# Tuning a minibinder against a bacterial glycolipid-binding domain-containing protein

The surface this binder covers, on a bacterial glycolipid-binding domain-containing protein, is built from strands, loops and a short helical stretch. It mixes aromatic and aliphatic side chains with charged groups, many of them acidic.

Target sequence: MRLKTPPAGASWTHTGARTGFEVAFFEDPDTGHRLSGHTTASESAALWSVGYDVTVDRLWRTVAVRASNLTSAGEGKLTLTRDPEGRWTANGEQRPDLDGCCDVDFESSAVTNTLPLHRLDFTEGVGVDVPAAFVRADDLRVQRLEQRYTLIEADREQILFHYESSTFDFACDLRYDLSGLIVEYPGIAIRER

Starting minibinder, 63 residues: MRYFEVRDREGRVYPLPVRQLPRYLAVLRHRALEEGWEDPADNPVFRRALERYLAEVGLELVR

This is the structural model for those sequences.
Amino acid sequence: MRLKTPPAGASWTHTGARTGFEVAFFEDPDTGHRLSGHTTASESAALWSVGYDVTVDRLWRTVAVRASNLTSAGEGKLTLTRDPEGRWTANGEQRPDLDGCCDVDFESSAVTNTLPLHRLDFTEGVGVDVPAAFVRADDLRVQRLEQRYTLIEADREQILFHYESSTFDFACDLRYDLSGLIVEYPGIAIRER
Amino acid sequence: MRYFEVRDREGRVYPLPVRQLPRYLAVLRHRALEEGWEDPADNPVFRRALERYLAEVGLELVR
């Protein structure tokens, strides 16, 4: 959908039973777009820190992801790629279970929910299936995520989506600013700046 | 079956649907099911996270 130019950077406070913060930065190289950031959390019995670097093409399709984490179990790294034919590779291993996905989705982040809004067009009330490569915060393992985005409304102030995941049996309403960045992700994050 | 029984600060007991949990809890519940737990609330990782969340929103888990 058409969106305003995002700011150079943004931040979020984690909400719910996890305490943490995310910062992200946005760049527009000649070949597409780059989203990079860091996100941290203290939750229940876990601490994690995740750094990420996402490259998308001019059509907002994910091309490359580099991520690292630090947890009580140690450090991890992920290199995730999607070739022009839409085939995914995670740490050198082919991932045909991710065929048809065009977006990465980080468990740790409110930023990657912007990707479908940039890539796709939406009609109010019409749900769109948006499968994604989901990255876990604690071990950086990647799994297929089945999800559906339904545009509820867009006005001069905000964009509202109904979000559903059949994979996790989860649903909420996502509130975005006009640049397509999360303002409120219920139970997960609130935009700080 | 797809709900948790919770109690509020006034002692009222009611069902909390699984779909109303924040995404991070939905993910932990899913992991417990993948590990073979019949009742994900018996998984120590998910249960601790769930109880912490409920406490922060003024609820406690009944079952």
């Amino acid at each position: 959908m058409r969106l305003k130019t995002p700011p150079a950077g943004a931040s979020w406070t984690h909400t719910g039973a996890r305490t943490g913060f995310e910062v992200a930065f946005f760049e527009d190289p000649d070949t597409g777009h780059r989203l990079s950031g860091h996100t941290t959390a203290s939750e229940s019995a876990a601490l994690w820190s995740v750094g990420y670097d996402v490259t998308v093409d001019r059509l907002w399709r994910t091309v490359a992801v580099r991520a690292s984490n630090l947890t009580s179990a140690g450090e991890g790294k992920l290199t995730l790629t999607r070739d022009p034919e839409g085939r995914w590779t995670a740490n050198g291993e082919q991932r045909p279970d991710l065929d048809g996905c065009c977006d990465v989705d980080f468990e740790s982040s409110a930023v990657t929910n912007t990707l479908p809004l940039h890539r796709l067009d939406f009609t109010e009330g019409v749900g769109v299936d948006v499968p994604a490569a989901f990255v876990r915060a604690d071990d950086l393992r990647v799994q297929r995520l089945e999800q559906r985005y339904t545009l509820i409304e867009a006005d001069r102030e905000q964009i509202l989506f109904h979000y559903e995941s059949s994979t996790f049996d989860f649903a909420c309403d996502l509130r975005y600013d006009l640049s397509g960045l999360i303002v409120e992700y219920p139970g997960i994050a609130i935009r700080e700046r | 079956m797809r709900y948790f029984e919770v109690r509020d600060r006034e002692g009222r007991v009611y069902p909390l649907p699984v779909r109303q949990l924040p995404r991070y809890l939905a993910v932990l519940r899913h992991r417990a099911l993948e590990e073979g737990w019949e009742d994900p609330a018996d998984n120590p990782v998910f249960r601790r996270a769930l109880e912490r969340y409920l406490a922060e929103v003024g609820l406690e888990l009944v079952r």

All structures and binding outcomes here are computed, not measured.

The binder's first helix initially makes most of the contacts, lying against target F134, F168, F170 and I188, while its second helix reaches target A17 and S44. Every mutation is in the binder, and each variant is built on the running best.

## 1. R29->Y

Binder R29, in the first helix, only grazes target D169. Scored against the starting design, the R29->Y variant is predicted to bind worse. It cannot be placed reliably on the target, so there are no contacts to explain the loss.

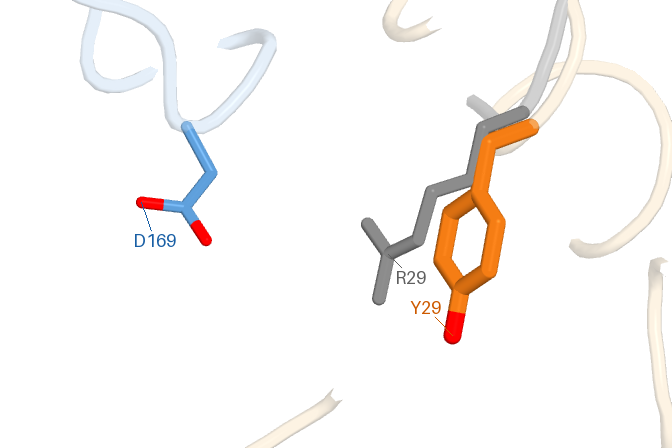
R29->Y near target D169, with the old side chain gray, the new one orange and target residues blue. Here and below, any dashes link polar atoms that lie close in one sampled model; the text follows the consensus of the predictions, so the two can differ.

## 2. H30->L

Binder H30, in the first helix, hydrogen-bonds to the backbone of target T167 and rests against F168. Introducing H30->L compromises the predicted affinity. No dependable pose emerges, but leucine's side chain cannot form that hydrogen bond, which may be the cost.

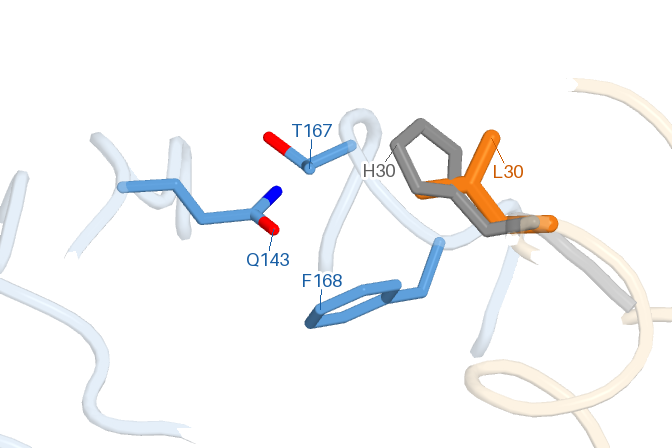
H30->L with target Q143, T167 and F168.

## 3. Y24->H and E56->F

Binder Y24, in the first helix, contacts target A17 and I188 and hydrogen-bonds to the A17 backbone. Binder E56, in the second helix, also leans on A17. With Y24->H and E56->F, the modelled binder appears to hold the target more tightly, and both mutations carry forward.

H24 lightly brushes target R18, E43, G187 and I188, F56 lies against target G16, and binder R31 loses its salt bridge to target E107. An aromatic ring may suit the exposed backbone at a glycine, but this variant cannot divide the credit.

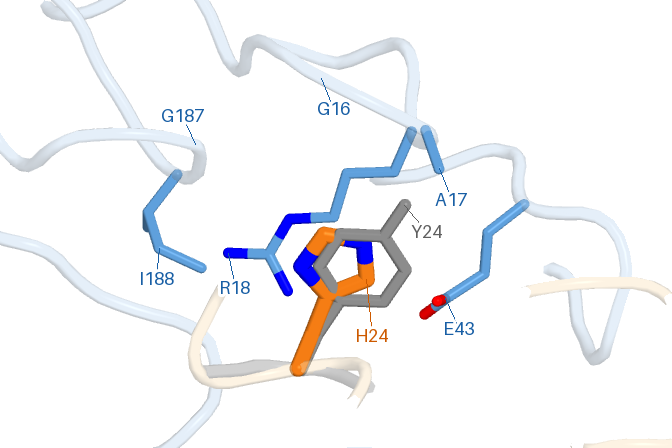
Y24->H with target G16, A17, R18, E43, G187 and I188.

## 4. L28->R

Binder L28, in the first helix, has no consistent target contact. The mutation under evaluation is L28->R, and the result is a tighter predicted binder than the running best. R28 forms a salt bridge with target D138, so the gain probably comes from a long, positive side chain reaching an acidic loop. The mutation is kept.

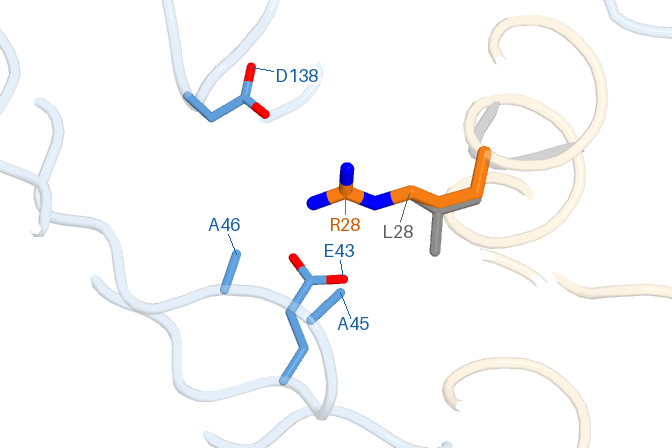
L28->R with target E43, A45, A46 and D138.

## 5. A49->L

Binder A49, in the second helix, just reaches target S44. A49->L seems to enhance the computed affinity and joins the running best.

L49 settles against target E43. Binder H24 now also contacts and hydrogen-bonds to E43, while binder Y53 comes away from target A17. The larger side chain plausibly fills a gap and helps seat the histidine.

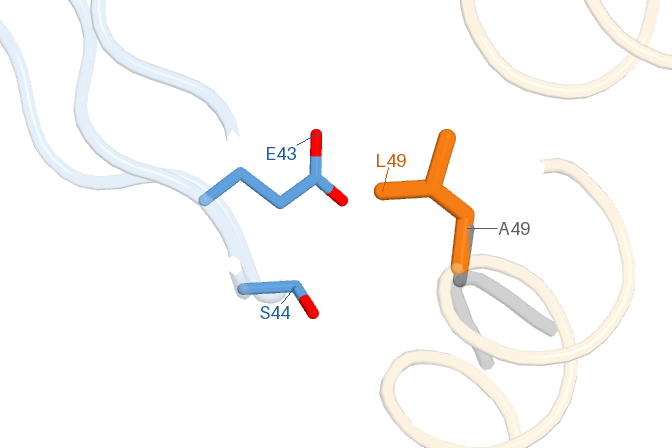
A49->L with target E43 and S44.

## 6. R23->K, H24->Y and F56->S

Consider R23->K, H24->Y and F56->S together. Binder R23, in the first helix, forms a salt bridge with target D105, hydrogen-bonds to Y163, Y185 and the F106 backbone, and lies against F170. Binder H24 engages target E43 and I188, and binder F56 covers target G16 and A17. Relative to the running best, predicted affinity is lowered.

K23 keeps the bonds to target D105 and Y185 but loses those to Y163 and F106. Y24 rests on target A17 without the E43 hydrogen bond, and S56 makes no lasting contact. Binder P22 and L49 also lose their packing. Any of these losses could contribute.

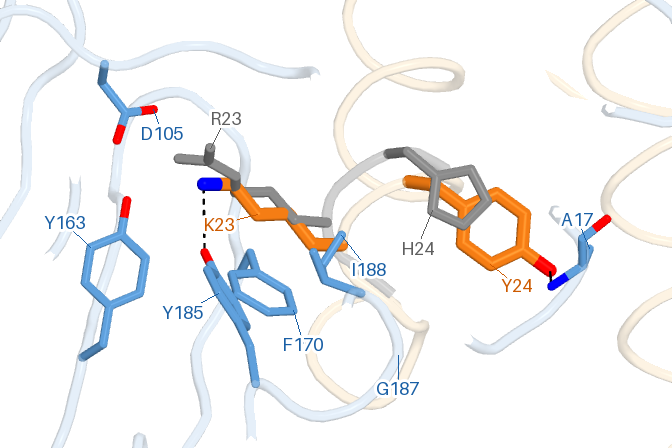
R23->K and H24->Y with target A17, D105, Y163, F170, Y185, G187 and I188.

## 7. W37->Y, R48->A and R52->G

Binder W37 sits in a loop with no regular target contact. In the second helix, binder R48 skims target S44, while binder R52 rests on S44 and hydrogen-bonds to the target A17 backbone. Compared with the running best, the variant with W37->Y, R48->A and R52->G is predicted to bind better, and all three are kept.

Y37 still has no regular contact, and A48 and G52 touch the target only faintly. The contacts do not explain the gain, and no single mutation can claim it.

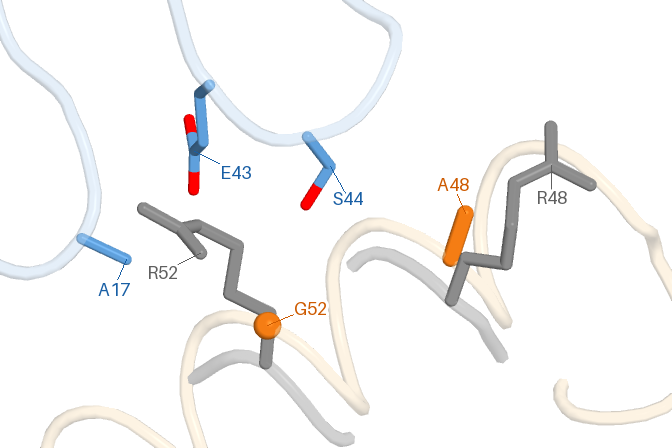
R52->G and R48->A with target A17, E43 and S44.

## 8. R23->F

Binder R23 currently pairs with target D105, hydrogen-bonds to Y163 and Y185, and touches F170. Placed in the binder, R23->F leaves predicted affinity about the same, so the running best retains arginine.

F23 nestles among target F134, F168, F170, Y185 and I188, and binder L49 gains contact with target A45. Packing in this aromatic pocket apparently compensates for the lost polar bonds.

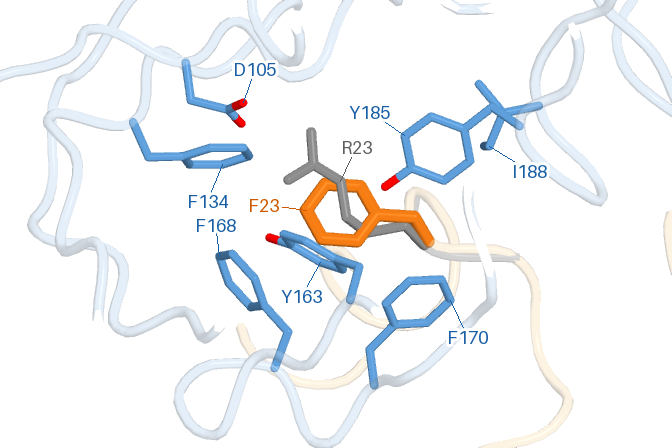
R23->F with target D105, F134, Y163, F168, F170, Y185 and I188.

## 9. A48->F

Binder A48 makes only glancing contact with target S44. With A48->F, the binder is expected to hold the target less tightly. F48 lies against target A45, and its backbone hydrogen-bonds to S44. These added contacts do not account for the loss, though a bulky ring may be awkward to accommodate here.

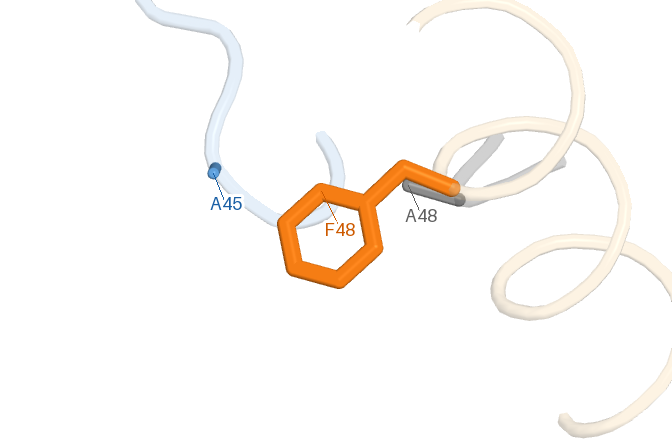
A48->F beside target A45.

## 10. F56->K

Binder F56 lies over target G16 and A17. Here F56->K is evaluated, and the result is a far looser predicted binder than the running best.

K56 hydrogen-bonds to target T19 and the G16 backbone. Binder Y53 picks up target G16 and A17, and target I188 gains contact with binder R23 while losing it with binder H24. The new bonds seem a poor substitute for a flat ring against this loop.

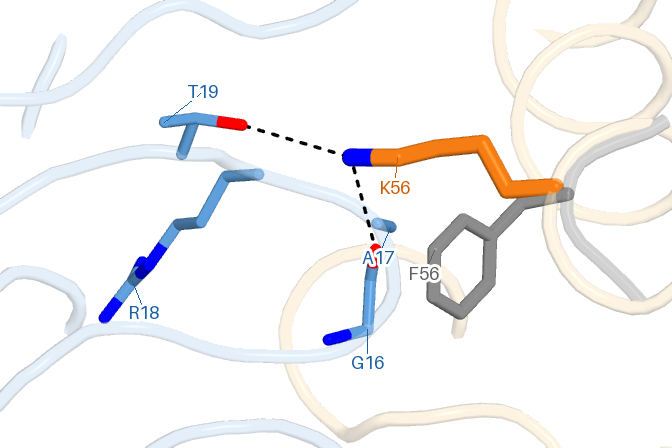
F56->K with target G16, A17, R18 and T19.

## 11. V18->F

Binder V18, in a loop, is in marginal contact with target D169. V18->F seems to leave the computed affinity essentially intact, and it is not adopted. F18 is equally marginal against D169, suggesting that the extra bulk finds nothing useful to cover.

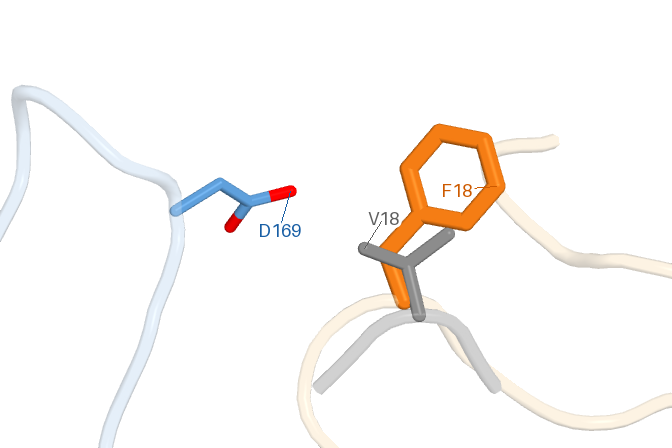
V18->F near target D169.

## 12. A48->L, L49->V and F56->I

Take A48->L, L49->V and F56->I, all in the second helix. Binder A48 grazes target S44, L49 rests on target E43, and F56 covers target G16 and A17. Predicted affinity falls far below that of the running best.

L48 contacts target S44 and A45, but V49 and I56 scarcely reach the surface. Binder H24 loses its hold on target E43, hydrogen bond included. Binder H24 and Y53 gain contact with target A17, as does binder R23 with target I188. The smaller, beta-branched residues at 49 and 56 may leave gaps, though bulk at 48 could also contribute.

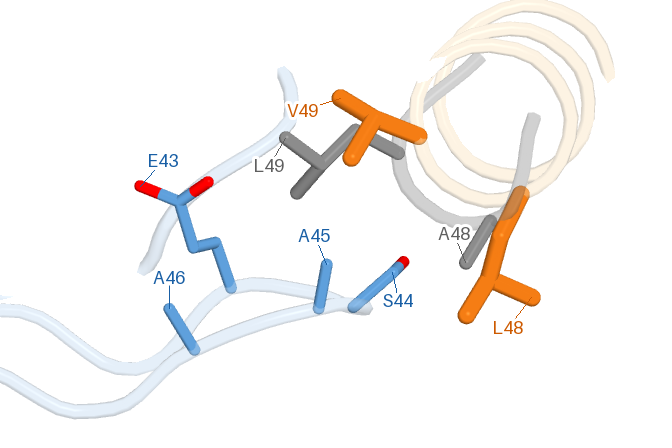
L49->V and A48->L with target E43, S44, A45 and A46.

## 13. R23->K and H30->L

Binder R23 bonds with target D105, Y163 and Y185, and binder H30 with the target T167 backbone. Scored against the running best, the variant with R23->K and H30->L has far worse predicted binding.

K23 keeps those polar partners. L30 touches target T167 and F168 without the hydrogen bond, and binder A26 loses contact with target F170. Since H30->L was also unfavorable alone, it is a likely contributor, but lysine's share is unresolved.

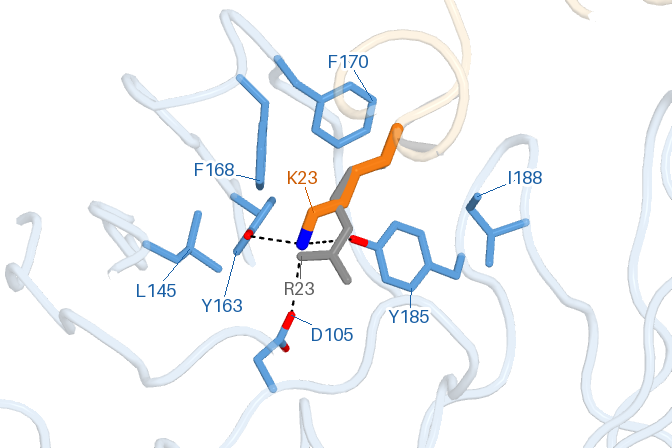
R23->K with target D105, L145, Y163, F168, F170, Y185 and I188.

## 14. H24->Y

Binder H24 sits against target R18, E43 and I188 and hydrogen-bonds to E43. Introduced alone, H24->Y weakens the predicted affinity. Y24 retains target R18 and I188 but loses E43, while binder L49 gains target A45. The smaller histidine probably places its polar group better for that glutamate.

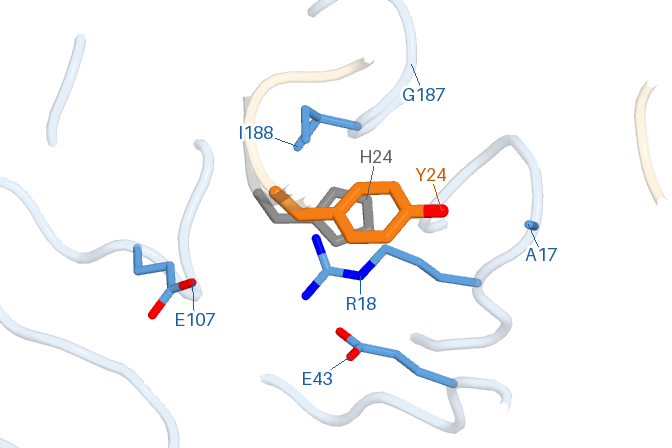
H24->Y with target A17, R18, E43, E107, G187 and I188.

## 15. P22->I

Binder P22, in the loop just before the first helix, presses against target G187. With P22->I, the modelled binder appears to bind far less tightly. Its placement is too uncertain to read contacts from. Proline may both fit closely against the glycine and hold the start of the helix in shape.

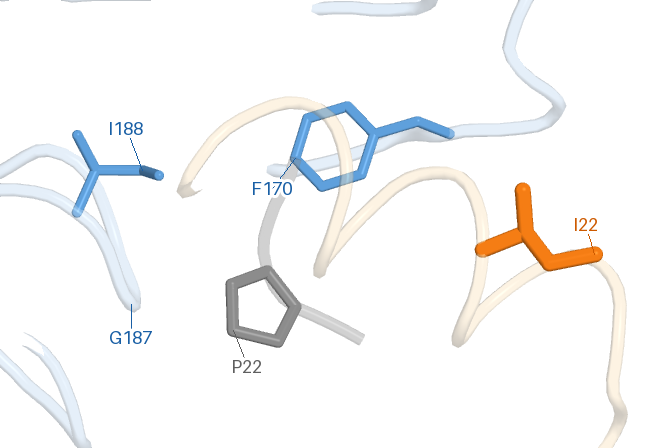
P22->I, overlaid on the earlier design's pose, with target F170, G187 and I188.

## 16. R23->L

Binder R23 links target D105, Y163 and Y185 while lying along F170. When R23->L is evaluated, the result is a looser predicted binder than the running best. L23 contacts only target F170 and I188. It likely gives up arginine's polar bonds without gaining phenylalanine's broad packing.

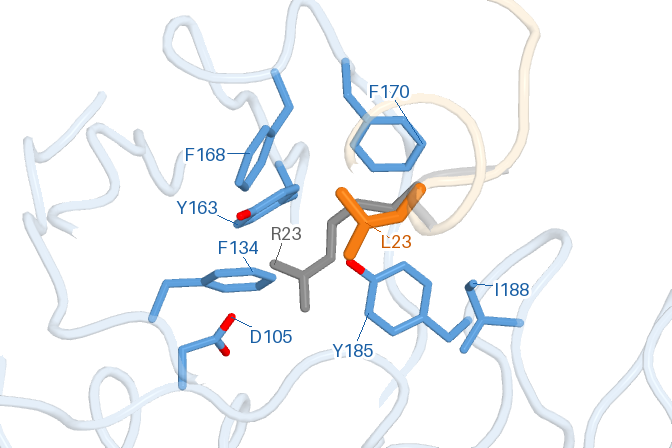
R23->L with target D105, F134, Y163, F168, F170, Y185 and I188.

## What this target wants from a binder

The overall best design comes from variant 7 and carries Y24->H, L28->R, W37->Y, R48->A, A49->L, R52->G and E56->F. It is predicted to bind far better than the start, with a confidently modelled interface.

Final sequence: MRYFEVRDREGRVYPLPVRQLPRHLAVRRHRALEEGYEDPADNPVFRALLEGYLAFVGLELVR

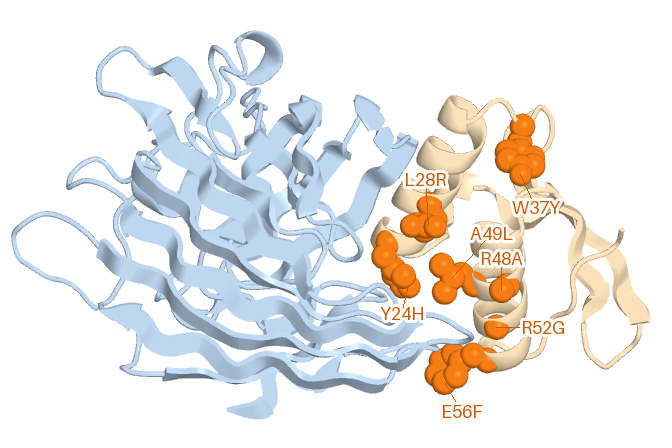
The whole final complex, with the target pale blue, the binder pale orange and side chains that differ from the start as orange spheres.

The predictions favor a first helix that lays small hydrophobic residues, binder A26 and V27, over target F134, F168 and F170. Around them they favor proline at 22 against target G187, histidine at 24 for target E43, and histidine at 30 for the target T167 backbone. Position 23 does about equally well with arginine's polar bonds or phenylalanine's packing. Arginine at 28 pairs with target D138, fitting a wider pattern in which binder R31 meets target D138 and D139, and binder R2 and R19 meet target D169.

On the second helix, the predictions favor leucine at 49 against target E43, phenylalanine at 56 over target G16 and A17, and a small residue at 48.

They argue against isoleucine at 22, leucine at 23 or 30, tyrosine at 24 or 29, phenylalanine at 48 and lysine at 56. At those last two positions, even new hydrogen bonds come with weaker predicted binding, so weigh each added contact against what the old side chain provided.